The target was a DUF3127 domain-containing protein from Sphingobacterium.

Target sequence: MATTTLKGIVKDVLPVETYNDGTGRKQTIVLFIPGYVDQWSGEKKGADEEWGVDIFNDNIEKHSLNNNCIDKKAEVEVYLKGKAYDKKDGSGRAFLIGASLKTIKLLESAGTAFKESATGDDGDLPF

Starting minibinder: GGDDDLSYEEMLEEFKEMTKEAFDRLDEFREVVKNSKKLDEDDKDEIIDDMDWYMMLFSRAGPDIFTLKPKIDIFTDVLEEYEEILNN

Folding the sequences together gives this model.
């Protein structure tokens, strides 16, 4: 199974939801990966990304993530899932892609070390 | 009742019946993987995570019968692969 590491900021820890008539449980964390900002123009040059990373069943308790993780930098190792199928309308193939949590390392708060106010001019934003 | 055959709702119900047995078997198989003496813990975690992803994906399958058939086929293939791993 393919794995990769995503580096970003925990934007959210979503509520546990159920599937399979209530016998399955899933929790999703949202990892925000900011696009780069051109230091000379202040213009955003890369697209921001938000990744939903799923945590299934007993792994929810294993990692025990909660709202205290929000705004922290994280290095998240994910299992990458991929499947393809032929579309019903005959127009080609569709591709299903998913990411599920293998490991997570939470780092110091992301909001204090890299303030966007240093590149934009809101003047006095504290971060 | 639909036009010539089953209505959309009847086709969806047949899909749910067909997948129920596979979901039950996957659930049982998940426990076999957890208790396996052949697999190390990293292999167990990987296989269980893969199974859980497929269970979630197919439990949320929409009412579109044409896209559901390939998903059922994928699910069946994955289950057969895991059974081979555990039995060999």
């Amino acid at each position: 199974m393919a794995t990769t590491t995503l580096k970003g900021i925990v934007k959210d820890v979503l509520p546990v939801e159920t599937y399979n008539d209530g016998t399955g449980r899933k929790q999703t964390i949202v990892l925000f990966i900011p696009g780069y900002v051109d230091q000379w123009s202040g213009e955003k040059k890369g697209a921001d990304e938000e990744w939903g990373v799923d945590i299934f069943n007993d792994n929810i308790e294993k990692h025990s993530l909660n709202n205290n993780c929000i705004d922290k930098k994280a290095e998240v190792e994910v299992y990458l899932k991929g499947k393809a199928y032929d579309k019903k309308d005959g127009s080609g193939r569709a591709f299903l892609i998913g990411a599920s949590l293998k490991t997570i390392k939470l780092l110091e708060s992301a909001g204090t070390a890299f303030k966007e106010s240093a590149t934009g001019d809101d003047g006095d934003l504290p971060f | 009742g639909g036009d010539d055959d089953l209505s959309y709702e009847e086709m969806l119900e047949e899909f749910k019946e067909m997948t129920k047995e596979a979901f039950d078997r996957l659930d049982e198989f998940r426990e076999v993987v957890k208790n396996s003496k052949k697999l190390d813990e990293d292999d167990k975690d990987e296989i269980i995570d893969d199974m859980d992803w497929y269970m979630m994906l197919f439990s949320r399958a929409g009412p579109d019968i044409f896209t559901l058939k390939p998903k059922i086929d994928i699910f069946t293939d994955v289950l057969e692969e895991y059974e081979e791993i555990l039995n060999n």

Every structure and outcome described here was computed, and none was measured at the bench.

## Trial 1: D77E

D77, in the binder's helix 3, had no steady contact with the target. Lengthening it by D77E was predicted to be neutral, and the starting design remained the incumbent. E77 reached target K83 to form a salt bridge, while the bridge from binder K34 to target D58 disappeared. One ion pair may simply have offset the other.

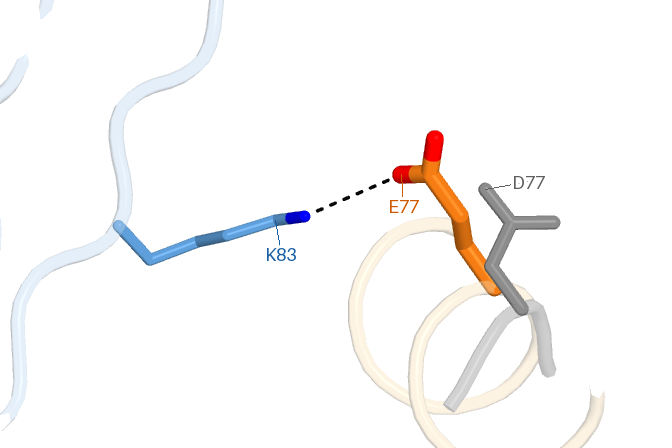
D77E beside target K83, with the old side chain gray, the new one orange and the target's residues blue. Dashes in these pictures mark polar contacts in a single prediction; a bond that most other predictions lack is treated as absent in the text.

## Trial 2: F23L

F23, in helix 1, lay against target loop residue N20. F23L was predicted to stabilize the complex and gave a new incumbent. L23 touched the same asparagine, so the contacts did not explain the gain, though a smaller hydrophobic side chain may have fitted more comfortably.

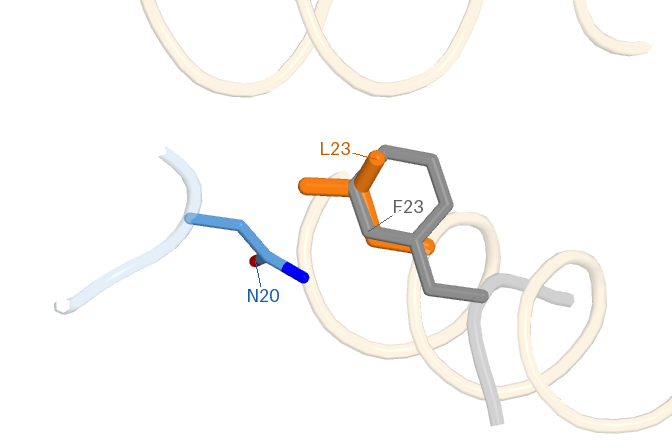
F23L beside target N20.

## Trial 3: Y8E/P70D

Y8 in helix 1 made no lasting target contact, and P70 in helix 3 rested on target Y85. Y8E/P70D was predicted to be beneficial and was carried forward. E8 remained uninvolved, D70 only grazed target Y85 and D86, and binder F66 gained contact with target L96. Removing a proline may have let helix 3 settle differently, but neither edit was tested alone.

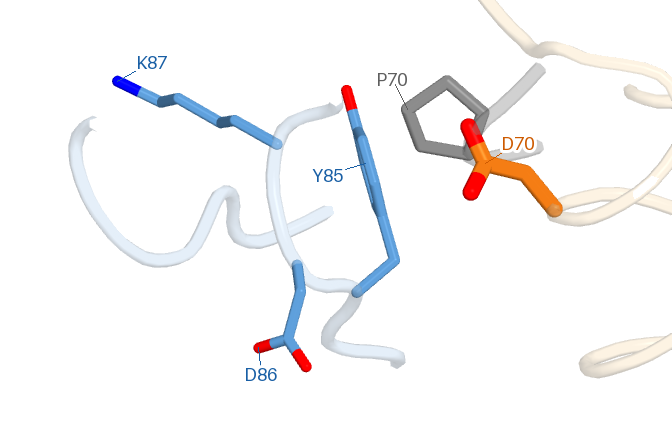
P70D with target Y85, D86 and K87.

## Trial 4: M56V/S59N/F66I

In helix 2, M56 lay against target Y19, K26 and F56, while S59 touched target Y19 and N20 and hydrogen-bonded to the N20 backbone. F66 in helix 3 contacted target Y85 and L96. The prediction for M56V/S59N/F66I was deleterious, so the incumbent stood.

V56 kept the same partners, but N59 lost N20 and I66 lost L96. Those losses could account for the result, as could placing β-branched residues, valine especially, in helices.

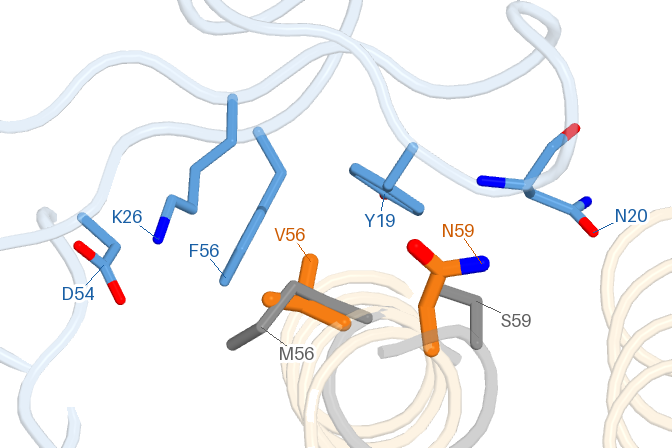
M56V and S59N with target Y19, N20, K26, D54 and F56.

## Trial 5: E46A/M55N/F66Y

E46 in helix 2 touched target M1 and Y79 and hydrogen-bonded to the M1 backbone. M55 merely brushed target Y19 and N20, and F66 lay on target Y85 and L96. Together, E46A/M55N/F66Y was predicted to be helpful and became the incumbent.

A46 kept both neighbors without the hydrogen bond, and Y66 had no steady partner. N55 hydrogen-bonded to target N20 and T23, with its own backbone also bonding to N20. An amide suits this polar patch, and the new network plausibly outweighed the losses, although its share was not isolated.

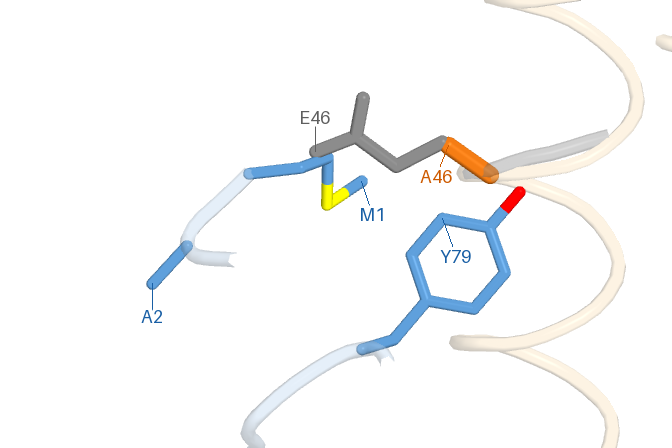
E46A with target M1, A2 and Y79.

## Trial 6: F15Y/W53F

F15 in helix 1 had no steady target partner, whereas W53 in helix 2 sat on target strand residues F56, K81 and L96. F15Y/W53F was predicted to destabilize the complex and was dropped. Y15 gained no partner, and F53 exchanged L96 for target G98. Binder L23 lost contact with target N20, as did the backbone of binder N55, suggesting a shifted fit that could not be assigned to either edit.

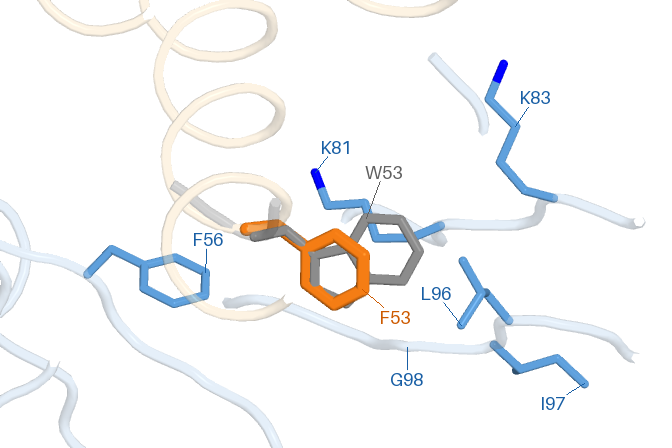
W53F among target F56, K81, L96 and G98.

## Trial 7: R30E/D45E/M56R/L57R

Three of these binder positions had only glancing contacts: R30 with target N57, D45 with target K62 and Y79, and L57 with target L96. M56 nestled against target Y19, K26 and F56. R30E/D45E/M56R/L57R was predicted to be strongly deleterious and was discarded. No reliable binding arrangement emerged. Arginines facing a largely hydrophobic patch, one of them near K26, were a plausible cause.

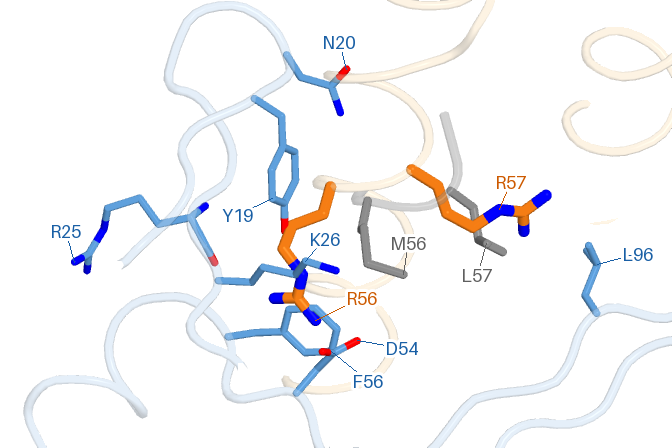
M56R and L57R, overlaid on the incumbent's pose, with target Y19, K26, F56 and L96.

## Trial 8: D49I/L57F/R60E

D49 in helix 2 touched target Y79, formed a salt bridge with target K81 and hydrogen-bonded to target S100. L57 skimmed target L96, and R60 sat near the like charge of target K26. D49I/L57F/R60E was predicted to destabilize the complex greatly, leaving the incumbent in place.

I49 retained only Y79, F57 settled on L96, and E60 found no steady partner. Isoleucine cannot replace a carboxylate's polar bonds, and their loss probably outweighed any gain in packing.

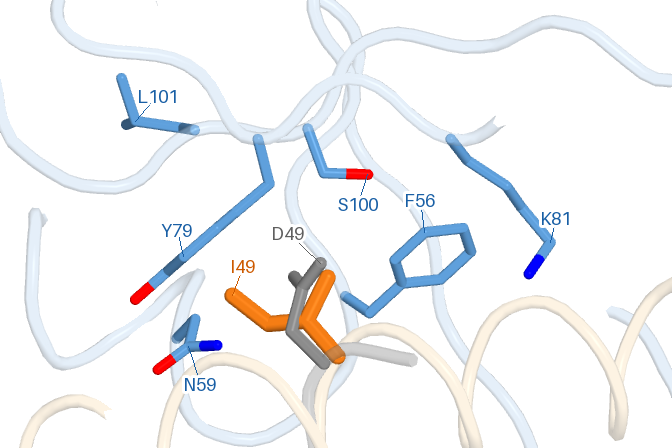
D49I with target F56, Y79, K81 and S100.

## Trial 9: D42F/D50Y/D52I/M56D

Along helix 2, D42 grazed target Y79, and D50 touched target M1 and paired with target K81. D52 lay on target F56 and hydrogen-bonded to target N57, while M56 contacted target Y19, K26 and F56. D42F/D50Y/D52I/M56D was predicted to be very harmful and was rejected. The variant could not be placed on the target with confidence. It probably inverted the required pattern, putting bulky groups at polar sites and a charge against aromatic rings.

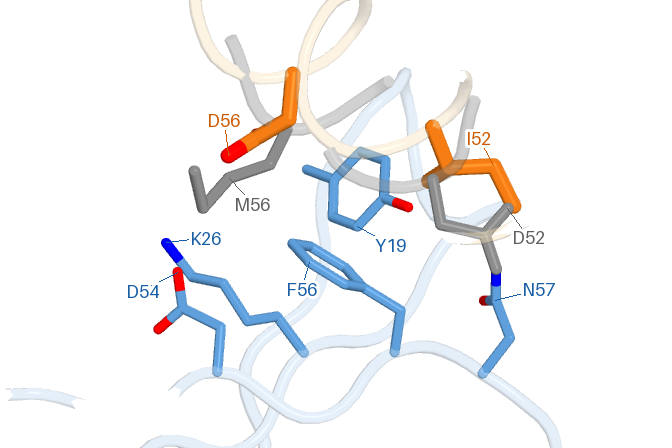
M56D and D52I with target Y19, K26, F56 and N57.

## Trial 10: F58M

F58 in helix 2 only brushed target N20. On its own, F58M was predicted to be deleterious, and phenylalanine was retained. M58 made no steady contact, binder N55 lost its backbone bond to N20, and binder S59 left target Y19. The ring may have supported the neighboring residues that engaged the target.

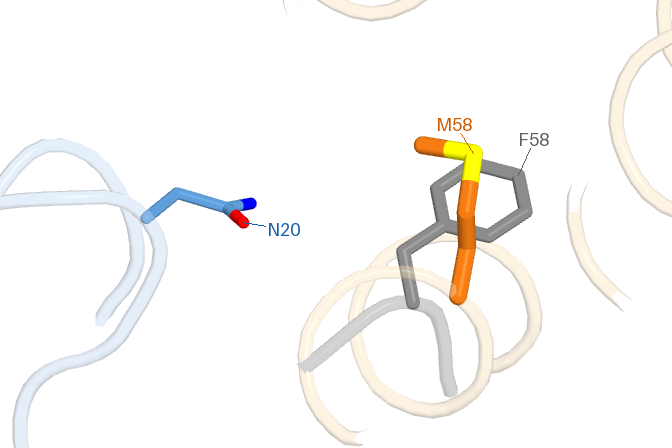
F58M near target N20.

## Trial 11: D45E/W53F

D45 lightly touched target K62 and Y79, and W53 rested on target F56, K81 and L96. For D45E/W53F, a large destabilization was predicted, and the incumbent stayed. E45 formed a salt bridge with K62, and F53 again traded L96 for target G98. As in trial 6, binder L23 and the N55 backbone lost target N20. The added ion pair apparently could not compensate for the altered fit.

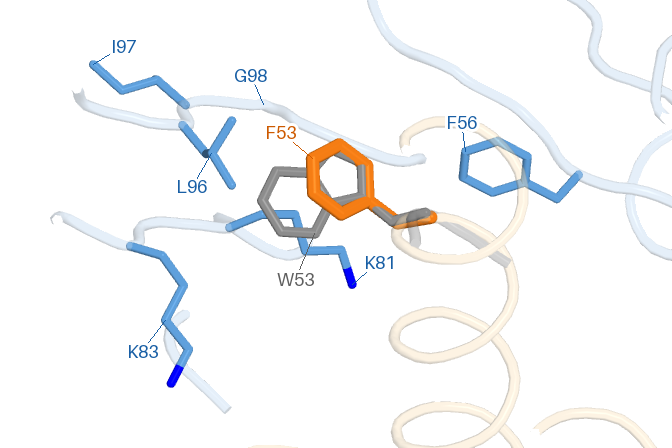
W53F with target F56, K81, L96 and G98.

## Trial 12: D52E/I74Y/V78L/Y82F

D52 lay on target F56 and hydrogen-bonded to target N57. In helix 3, I74 contacted target K83 and Y85, while V78 and Y82 skimmed target K83 and M1, respectively. D52E/I74Y/V78L/Y82F was predicted to be highly deleterious and was set aside.

E52 kept F56 but bonded to target Y19 instead of N57. Y74 only grazed K83, and L78 and F82 had no steady partners. Larger side chains seemed to suit this close fit poorly, though their effects were not separated.

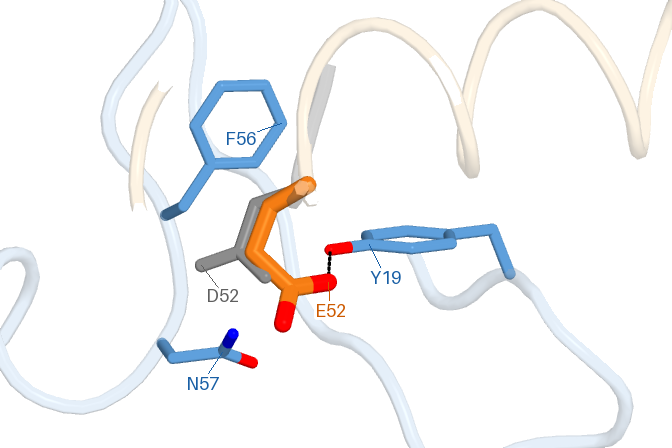
D52E with target Y19, F56 and N57.

## Trial 13: D40S/D70V

D40, in a binder loop, had no steady target contact. D70 by now touched target Y85 and held target K88 through packing, a salt bridge and a hydrogen bond to its backbone. D40S/D70V was predicted to be harmful and was not kept. S40 remained uninvolved, V70 retained only Y85, and binder D73 also lost its bridge to K88. Releasing this lysine was the likely cost.

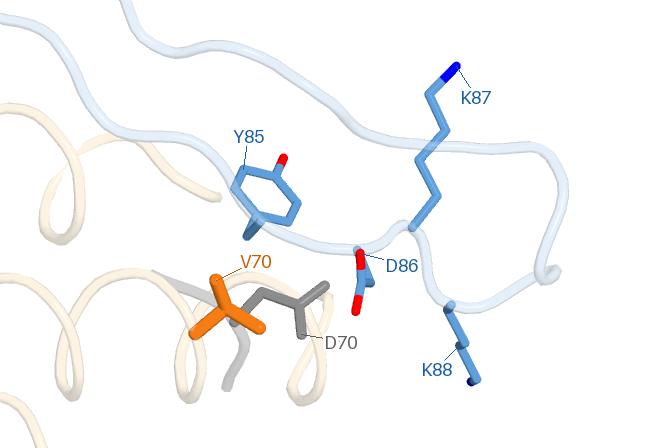
D70V with target Y85, D86, K87 and K88.

## Trial 14: D50N/D70N

D50 touched target M1 and paired with target K81, while D70 touched target Y85 and paired with target K88. Converting both to amides, D50N/D70N, was predicted to destabilize the complex, so the aspartates stayed. N50 kept only M1, and N70 only Y85. Because asparagine nearly preserves aspartate's shape, the result suggested that charge mattered at one or both sites.

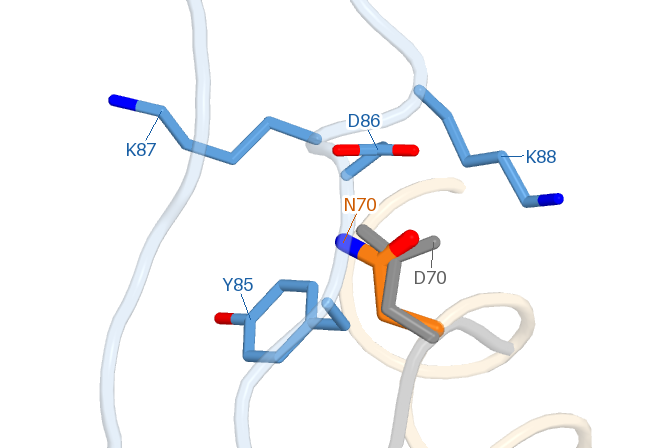
D70N with target Y85, D86, K87 and K88.

## Trial 15: D45E/K69A/D70K/I74V

D45 brushed target K62 and Y79. In helix 3, K69 and D70 both engaged target K88, D70 also touched target Y85, and I74 lay on target K83 and Y85. The incumbent survived, as D45E/K69A/D70K/I74V was predicted to be deleterious.

E45 paired with K62, but A69 lost its contact, K70 kept only Y85, and V74 only K83. Shorter side chains and a positive charge near K88 probably loosened helix 3's hold.

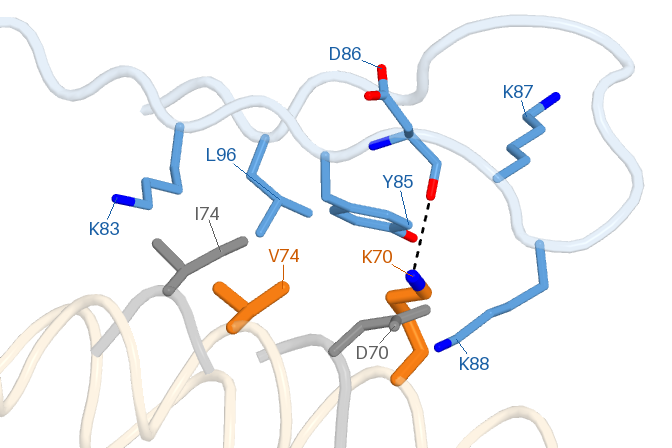
D70K and I74V with target K83, Y85, K88 and L96.

## Trial 16: I65V

I65 in helix 3 had no steady contact with the target. I65V, which removed a single carbon, was predicted to be harmful and was discarded. V65 likewise had no partner, yet binder N55 lost its backbone bond to target N20. Direct contacts offered no explanation, but the binder's internal packing may have changed.

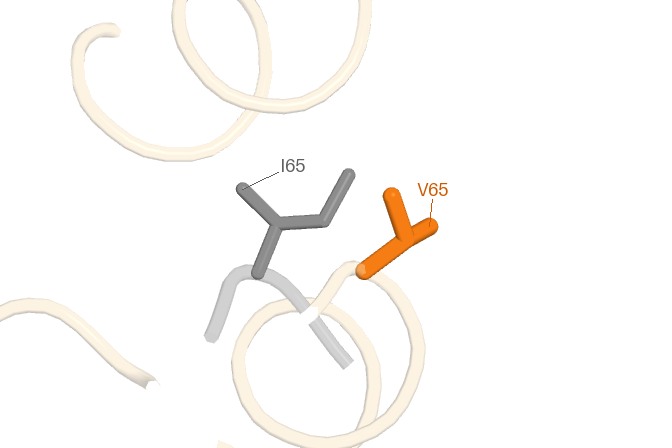
I65V, with no target residue close enough to be drawn.

## Trial 17: A46E/W53F/D73A

A46 touched target M1 and Y79, W53 lay on target F56, K81 and L96, and D73 in helix 3 formed a salt bridge with target K88. A46E/W53F/D73A was predicted to destabilize the complex severely and was dropped. E46 gained no partners, F53 exchanged L96 for target G98, and A73 gave up the bridge. That loss, along with the N55 backbone bond to target N20, probably contributed.

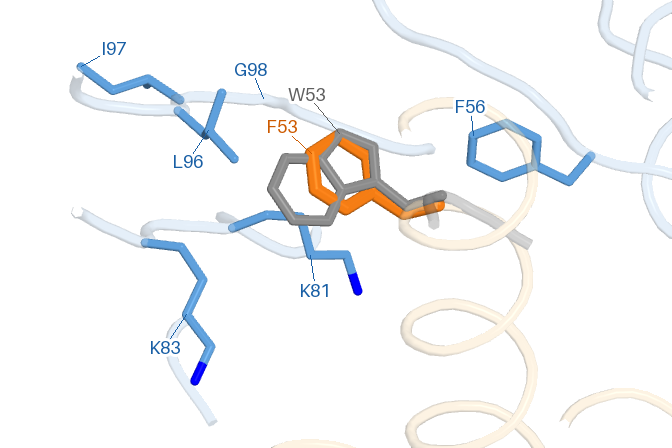
W53F beside target F56, K81, L96 and G98.

## Trial 18: D27L/W53F/R60Q/K69M

D27 in helix 1 had no steady target partner, and W53 contacted target F56, K81 and L96. R60 sat near target K26 and K69 against target K88, both like-charge pairings. D27L/W53F/R60Q/K69M was predicted to be beneficial and replaced the incumbent.

L27 reached target T23, Q60 lightly touched K26, and M69 kept the K88 contact without a charge. F53 this time retained L96 while adding target G98. Binder L57 and I74 also met L96, and binder K71 hydrogen-bonded to target Y85. Reduced repulsion and added packing may both have helped. Since W53F had appeared in three unfavorable variants, its effect either depended on context or was outweighed by its companions.

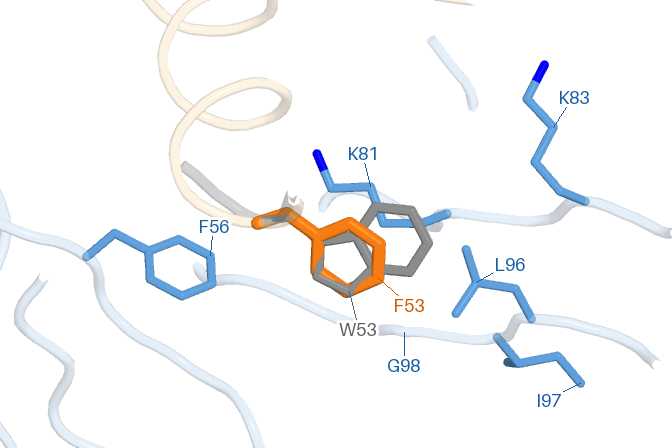
W53F surrounded by target F56, K81, L96 and G98.

## Trial 19: Q60R/T76I

Q60 grazed target K26, and T76 in helix 3 made no steady contact. Q60R/T76I was predicted to be deleterious, and the incumbent was retained. I76 found no partner. R60 formed a salt bridge with target E17 and bonded to the backbone of target T18, but again approached K26. Binder L27 lost target T23, and the hydrogen bonds of binder N55 were partly disrupted. These costs appeared to exceed the value of arginine's new bonds.

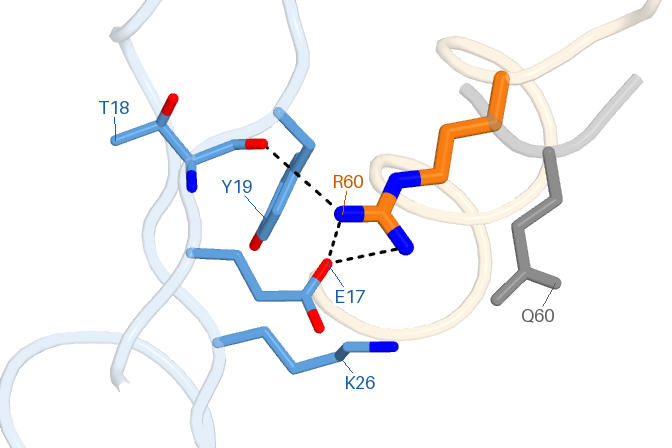
Q60R with target E17, T18, Y19 and K26.

## The resulting design

The best design came from trial 18 and carried Y8E/F23L/D27L/E46A/W53F/M55N/R60Q/F66Y/K69M/P70D. Its interface was modelled with confidence, and it was predicted to form a far more stable complex than the starting design.

Final sequence: GGDDDLSEEEMLEEFKEMTKEALDRLLEFREVVKNSKKLDEDDKDAIIDDMDFYNMLFSQAGPDIYTLMDKIDIFTDVLEEYEEILNN

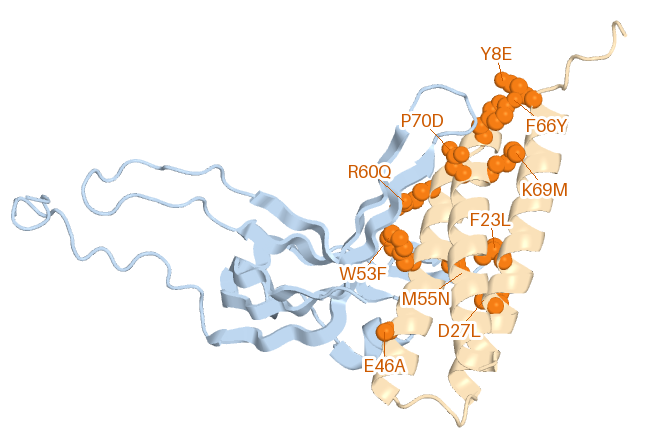
The final complex, with the target pale blue, the binder pale orange and side chains that differ from the start as orange spheres.

## What the target wanted

The predictions favored a helix 2 with a hydrophobic center flanked by short acids. The center comprised an aromatic residue at 53, M56 and L57, covering target Y19, F56 and L96. Binder D49 and D50 paired with target K81, and D52 bonded to target N57.

Around target N20 and T23, they favored leucines at binder positions 23 and 27 and an asparagine at 55. The N55 backbone bond to N20 was missing from every later unfavorable variant that could be placed, although it may have been a sign of good fit rather than its cause.

In helix 3, they favored acids at 70 and 73 and an uncharged residue at 69 around target K88, with I74 against target K83, Y85 and L96. Neutral Q60 likewise suited the neighborhood of target K26.

The predictions disfavored variants that charged the hydrophobic center, removed the lysine-facing acids, or altered F58 or I65, despite how little those two touched the target. An extra salt bridge was no guarantee of improvement. Most of these preferences came from combined edits, with F23L the only gain isolated to one position.